# Minibinder variants against an Agathobaculum HAD hydrolase-like protein

The target was a HAD hydrolase-like protein from Agathobaculum.

Target sequence: MSEWGVPSVQAVVKVGDTVSDIREGRNAGVRSLGVLEGSSVMGITQAAYETLSAEKKQAALDRARQMFLEAGADDVLLNIEQLPAWIQAND

Starting binder sequence: SRFRDFVELVGRILRRPFPDVESLPGPDGDPNARIFRVENPRNIPYVVILGADPDAPPEILLIRAKSDAEGERLAEANYRRFLANR

Structure prediction before any mutation:
């Protein structure tokens, strides 16, 4: 079904904000996405993150993204608002 | 509001302006989970949203099913697998 030339996700896609969320999805064989802004992986509140300089924001995002990828994330979203576009691209 | 933002997000995912927004408690009446049962325009009949803290990003399970009965079974099974063990 997913092999019929249309990009698709498994029946279940898990979106989470911690490395543990990603590992749980990987262990269960479901597609797992990390979210950067507002996430526990960022290690700071969203309010504090928004006060950072652009350079420091990018550094925080890069670090969190790497943590998700090392945990086996299938993809990483900047924030939850990107989920609709992701679904369309991967439907 | 945060809840309205999530409703709008679900509507965009399902290509509907305002999906059926009836939210149900999670299995066993879990107050930290909400299930949005939506009609299946693209084989995504359920969105399970877990939000124990309204100020934190939710965890989301997107579930594609061929029927409401399958969607309910998958939502409950994956809720128990992922969200109840937190």

All structures and binding outcomes described here were predicted by computation, and none was measured in a laboratory.

## The pairing strand and its neighbours

The first design combined the binder mutations P57E and A84L. P57, in a loop, rested against target D17 and G38, while A84, in helix 2, had no steady partner. The pair came out behind in the prediction, so the starting binder remained the working design. E57 only grazed those residues, and the binder shifted. Repulsion from acidic D17 or the loss of proline's rigidity may have contributed, though A84L was not tested separately.

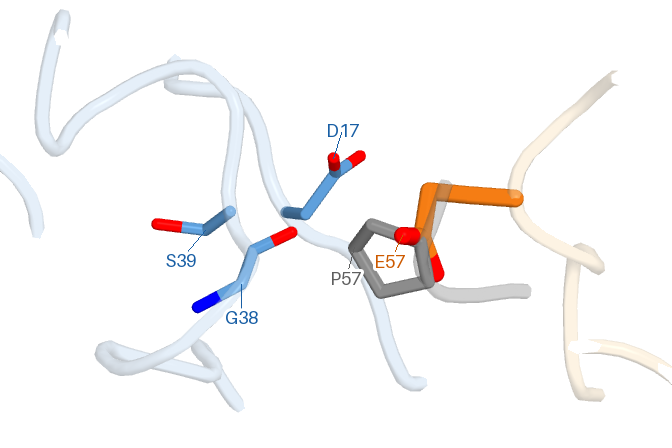
P57E near target D17, G38 and S39, with the old side chain gray, the new one orange and target residues blue. These views use one predicted model apiece and draw its polar contacts as dashes; the text follows the consensus of the predictions, so the two can differ.

Next came I60L with R81Q. Binder I60, on strand 4, shared a backbone hydrogen bond with target V15 and packed against V15, I80 and L83. Binder R81, in helix 2, brushed target A28 and V30. The combination was predicted to be strongly deleterious. No reliable binding pose emerged, leaving no contacts to show which mutation was responsible.

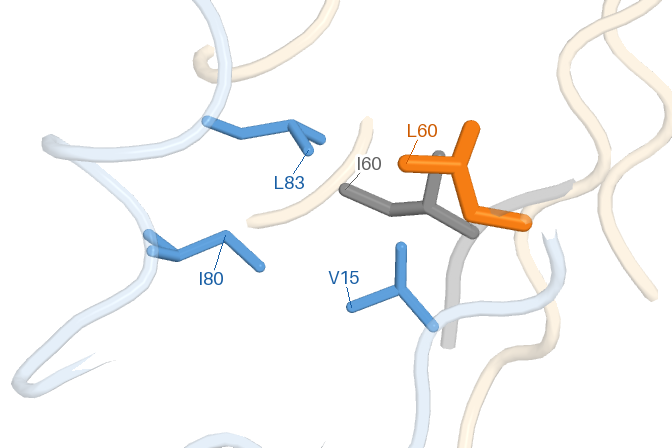
I60L beside target V15, I80 and L83.

Another design paired I60E, at the same hydrophobic patch, with I63V, where the strand 4 isoleucine lightly touched target A11 and V12. It came out far behind in the prediction, and the binder could not be placed with confidence. Burying a carboxylate among nonpolar side chains is costly, which made I60E a plausible but unproven cause.

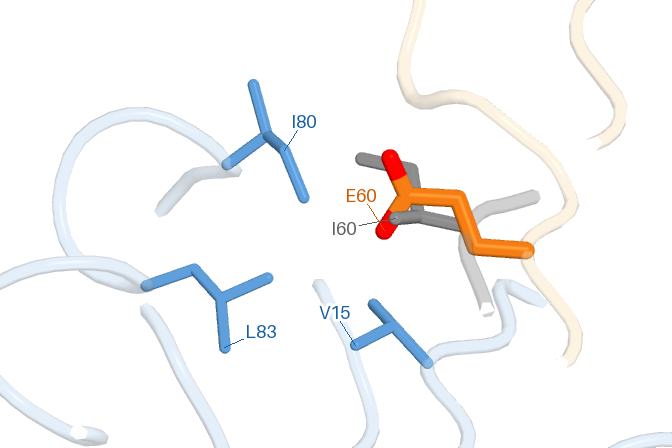
I60E with target V15, I80 and L83.

N78V replaced a helix 2 asparagine that lay against target V12. This single mutation was predicted to be very harmful, and no dependable pose remained. Valine might seem a natural partner for another valine, but it branches close to the backbone, which may have suited this helix or its packing poorly.

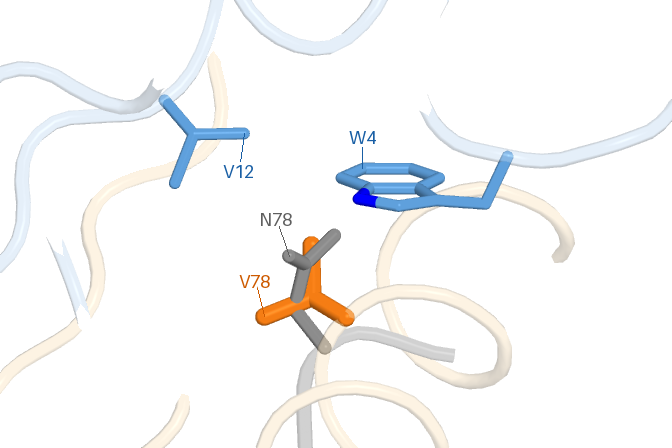
N78V near target W4 and V12.

R42Y and R81E changed two peripheral binder arginines. Loop residue R42 just reached target D91, and R81 skimmed target A28 and V30. The prediction put this design far behind, without a credible pose. Both mutations made the binder more negative, perhaps a drawback against an acidic target, but such faint original contacts did not explain so large a loss.

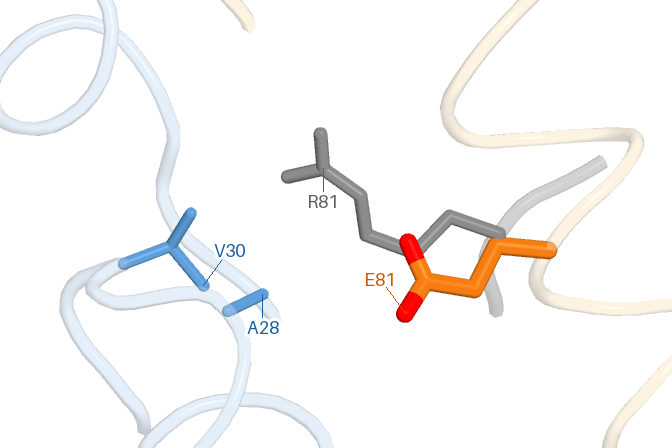
R81E near target A28 and V30.

## Helix 1 and strand 4

With the starting binder still the working design, R12E reversed a charge in helix 1. Binder R12 had formed a salt bridge with target E81 and leaned on P84. The mutation was predicted to be strongly beneficial, and this became the working design. E12 made no lasting target contact, but the pose shifted: binder R16 took over the bridge to target E81, and binder I13 gained packing against target I80 and E81. Binder F82 lost touch with target E24 and G25. The benefit probably came from this reseating, a reminder that a mutation can act through its neighbours.

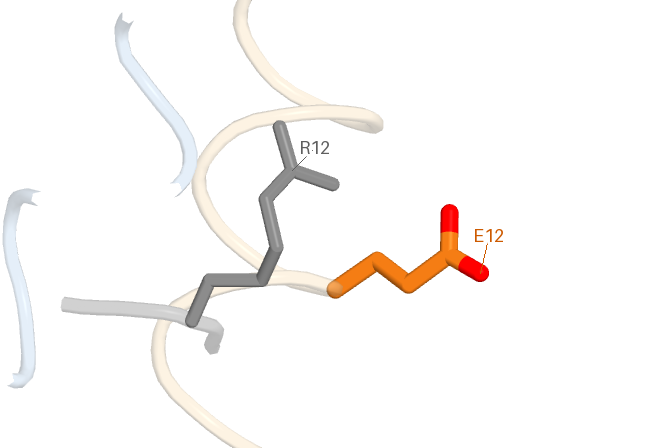
R12E, with the old binder laid onto the new pose and no target residue close enough to draw.

R16K and L62F were then made on that background. Binder R16 held the bridge to target E81. L62, on binder strand 4, paired its backbone with target V13 and nestled among V13, V15, L83, W86 and I87. Together the mutations were predicted to be highly deleterious. K16 lost the bridge, and F62 kept the backbone bond but packed only against I87. Lysine's shorter reach, a poor fit of the rigid ring, or both could account for this.

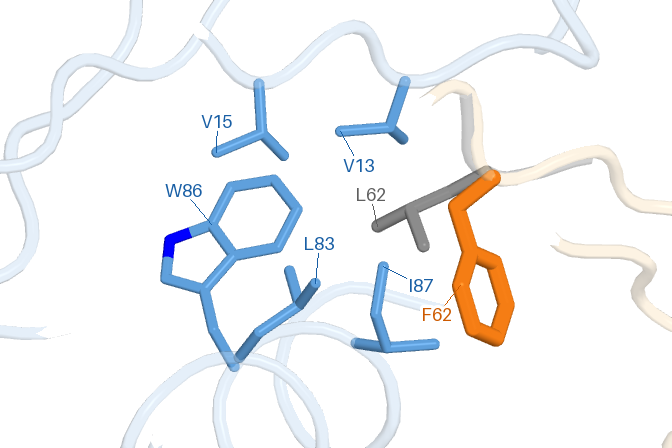
L62F among target V13, V15, L83, W86 and I87.

E59S removed a strand 4 glutamate with mixed surroundings: it formed a salt bridge with target K14 but also sat near acidic D21 and E24. The design came out far behind in the prediction. No trustworthy pose was found, suggesting that the attraction to K14 had outweighed the nearby repulsion in this background.

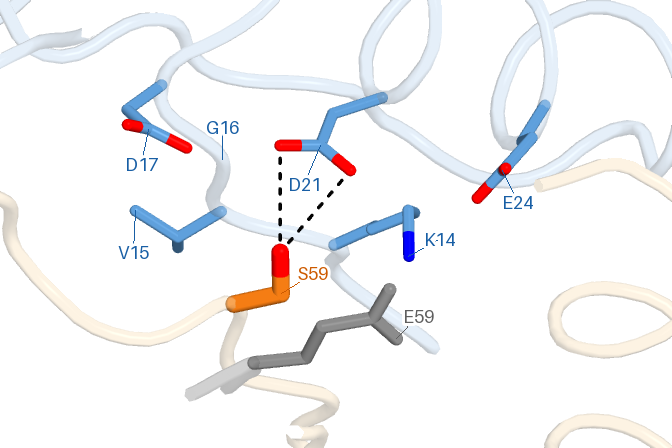
E59S with target K14, V15, G16, D17, D21 and E24.

R16N and L62D revisited the binder's bridge to target E81 and its leucine in the hydrophobic patch around target L83. This pair was predicted to be severely harmful and yielded no convincing complex. Asparagine cannot form a salt bridge and aspartate is costly to bury, so either mutation could have been responsible.

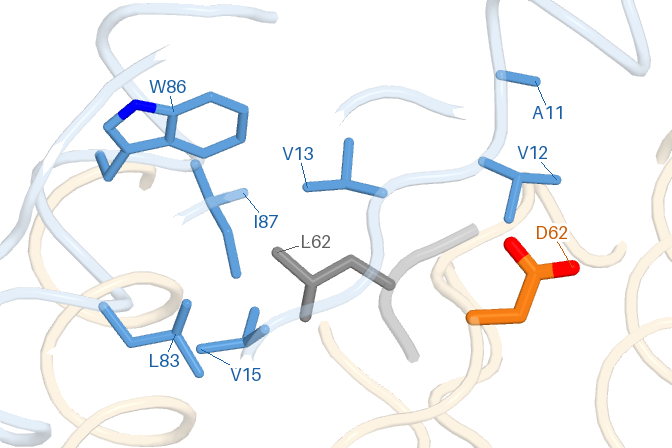
L62D, laid onto the earlier design's pose, with target A11, V12, V13, V15, L83, W86 and I87.

## Helix 2 and the sheet

R81F and F82E altered adjacent positions in helix 2. Binder R81 touched target A28 and hydrogen-bonded to its backbone, while binder F82 lay against target K14, A28 and V30. In the prediction, the result fell far behind the working design, with no reliable pose. Exchanging the ring at 82 for a charge near target E24 was a likely liability, although the effect of R81F could not be separated.

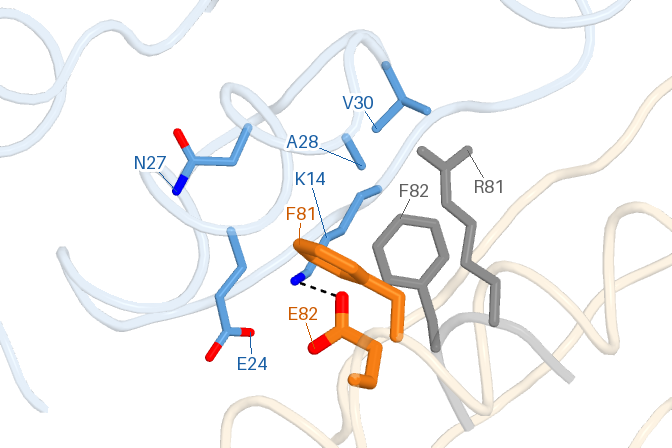
F82E and R81F near target K14, E24, N27, A28 and V30.

P45W was combined with L62I. Binder P45, on strand 3, had no steady target contact, whereas L62 packed against target V13, V15, L83, W86 and I87. This design came out ahead in the prediction, and both mutations joined R12E in the working design. W45 spread over target W86, I87, N90 and D91 and hydrogen-bonded to D91. I62 kept the backbone bond to V13, with packing narrowed to V15 and L83. The backbones of binder R42 and N43 also gained hydrogen bonds to target D91, and binder L74 reached target V12. Tryptophan's broad ring plausibly extended the interface, but neither mutation was tested alone.

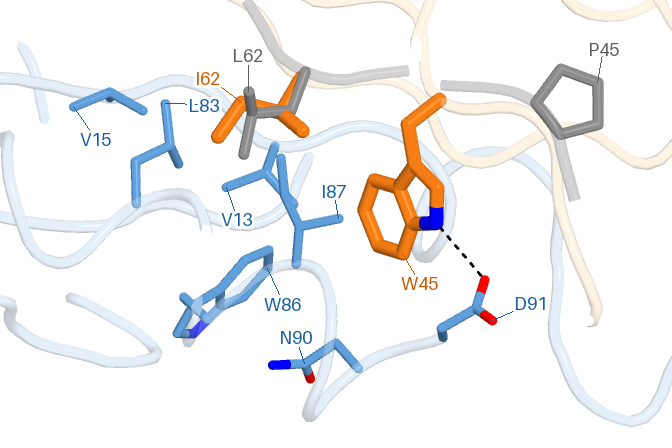
L62I and P45W with target V13, V15, L83, W86, I87, N90 and D91.

## The loops, strand 4 and helix 2

R42A shortened a binder loop residue that now rested on target D91 and hydrogen-bonded to it through the backbone. The mutation was predicted to be neutral and was not kept. A42 preserved both contacts, which suggested that they did not require arginine's length or charge.

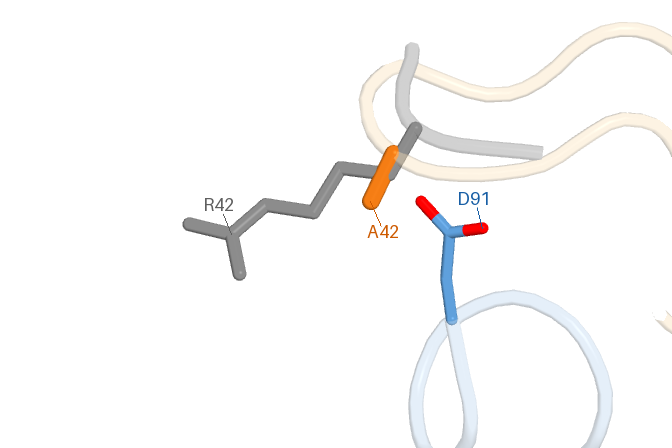
R42A beside target D91.

L61T put a small polar residue on strand 4, where leucine had packed against target K14. It came out about level in the prediction, leaving the working design unchanged. T61 only brushed target V12 and V13, and binder F82 also lost its contact with K14. Threonine's preference for strands may have offset the reduced packing.

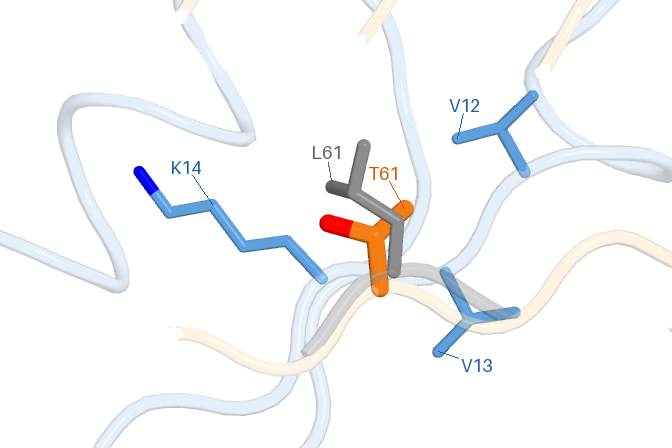
L61T near target V12, V13 and K14.

I60L was then tried alone. In this working design, binder I60 paired its backbone with target V15 and packed against V15 and I80. The swap was predicted to be harmless but was not adopted. L60 retained both interactions with V15 and lost I80. The earlier setback with I60L could therefore have reflected R81Q, the combination, or a less tolerant starting binder.

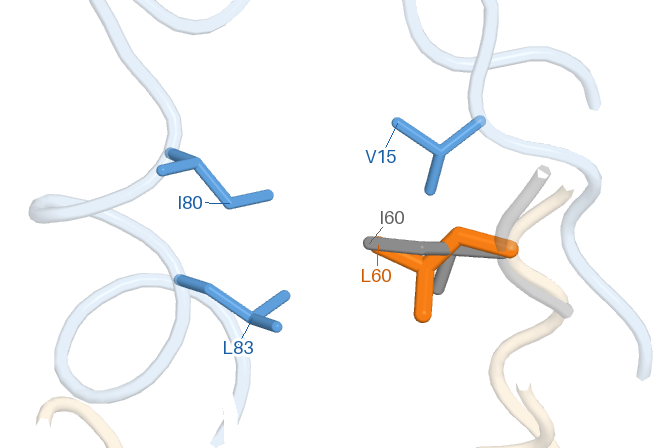
I60L with target V15, I80 and L83.

Another design joined P17A to L61T. Binder P17, in a loop, sat against target P84, and L61 against target K14. The pair was predicted to be neutral and was set aside. A17 still reached P84, while T61 again made only glancing contacts. Binder E59 lost its bridge to target K14, so that bridge appeared dispensable here, perhaps because the interface had broadened.

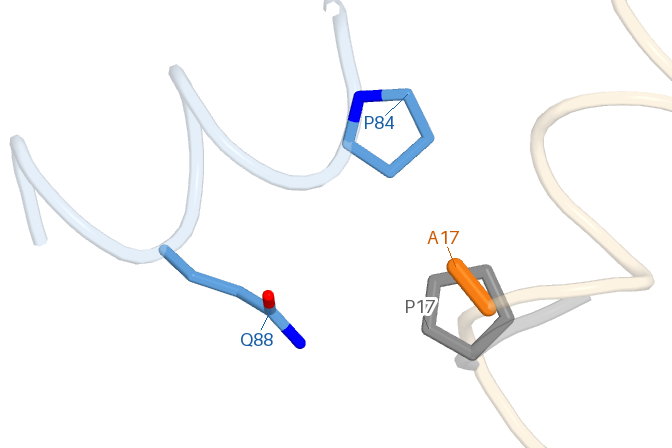
P17A near target P84 and Q88.

R81V replaced the helix 2 arginine that touched target A28 and hydrogen-bonded to its backbone. The prediction placed it level with the working design, which was retained. V81 had no steady partner, and binder F82 lost packing against target K14 and E24. The arginine thus seemed unnecessary in this background; the earlier losses involving position 81 had all included a second mutation.

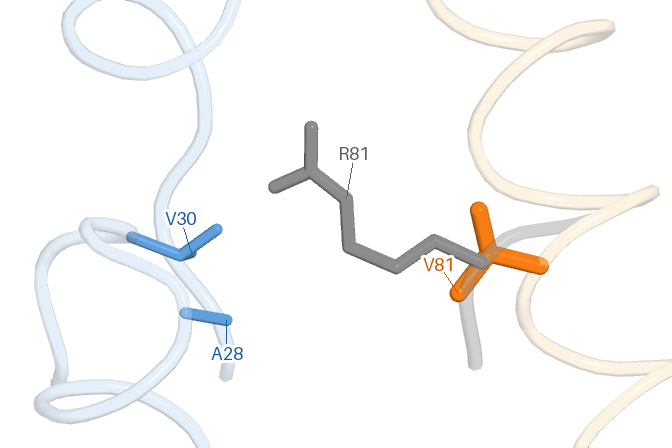
R81V near target A28 and V30.

N40T changed a binder loop asparagine that lay against target D91. It was predicted to be neutral and was not carried forward. T40 kept the packing and added a hydrogen bond to D91, while binder L14 reached target L83. The new bond may simply have replaced one with water, yielding little net gain.

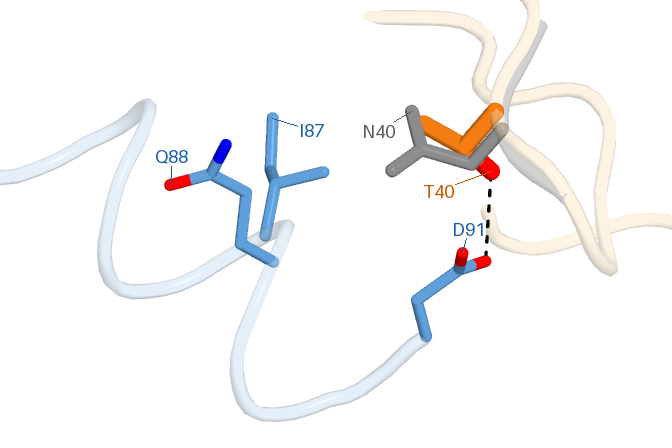
N40T with target I87, Q88 and D91.

## The whole interface

The best design overall carried R12E, P45W and L62I, and came out far ahead of the start in the prediction.

Final binder sequence: SRFRDFVELVGEILRRPFPDVESLPGPDGDPNARIFRVENPRNIWYVVILGADPDAPPEILIIRAKSDAEGERLAEANYRRFLANR

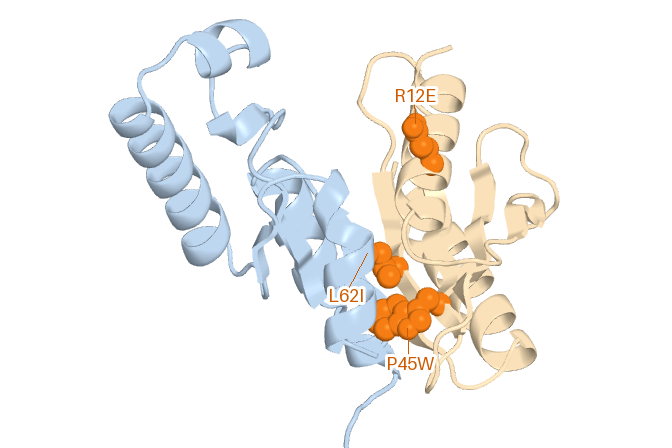
The final complex, with the target pale blue, the binder pale orange and side chains that differ from the start as orange spheres.

The predictions favored a binder whose strand 4 paired, through the backbones of positions 60, 62 and 64, with target V15, V13 and A11. Aliphatic side chains suited binder positions 60 and 62, and isoleucine at 62 did well together with tryptophan at 45, which covered target W86, I87, N90 and D91. In helix 1, they favored glutamate over arginine at 12, with hydrophobic I13 against the target helix and R16 bridging to target E81. In helix 2, the best design kept asparagine at 78 and an aromatic ring at 82.

The clearest mutations to avoid were N78V and E59S, each predicted to be very harmful alone. Acidic residues at binder positions 60, 62 or 82, phenylalanine at 62 and replacements of R16 were also disfavored, though only tested in pairs. Once the interface had broadened, binder positions 17, 40, 42, 61 and 81 accepted the small side chains tried, with little predicted effect on binding.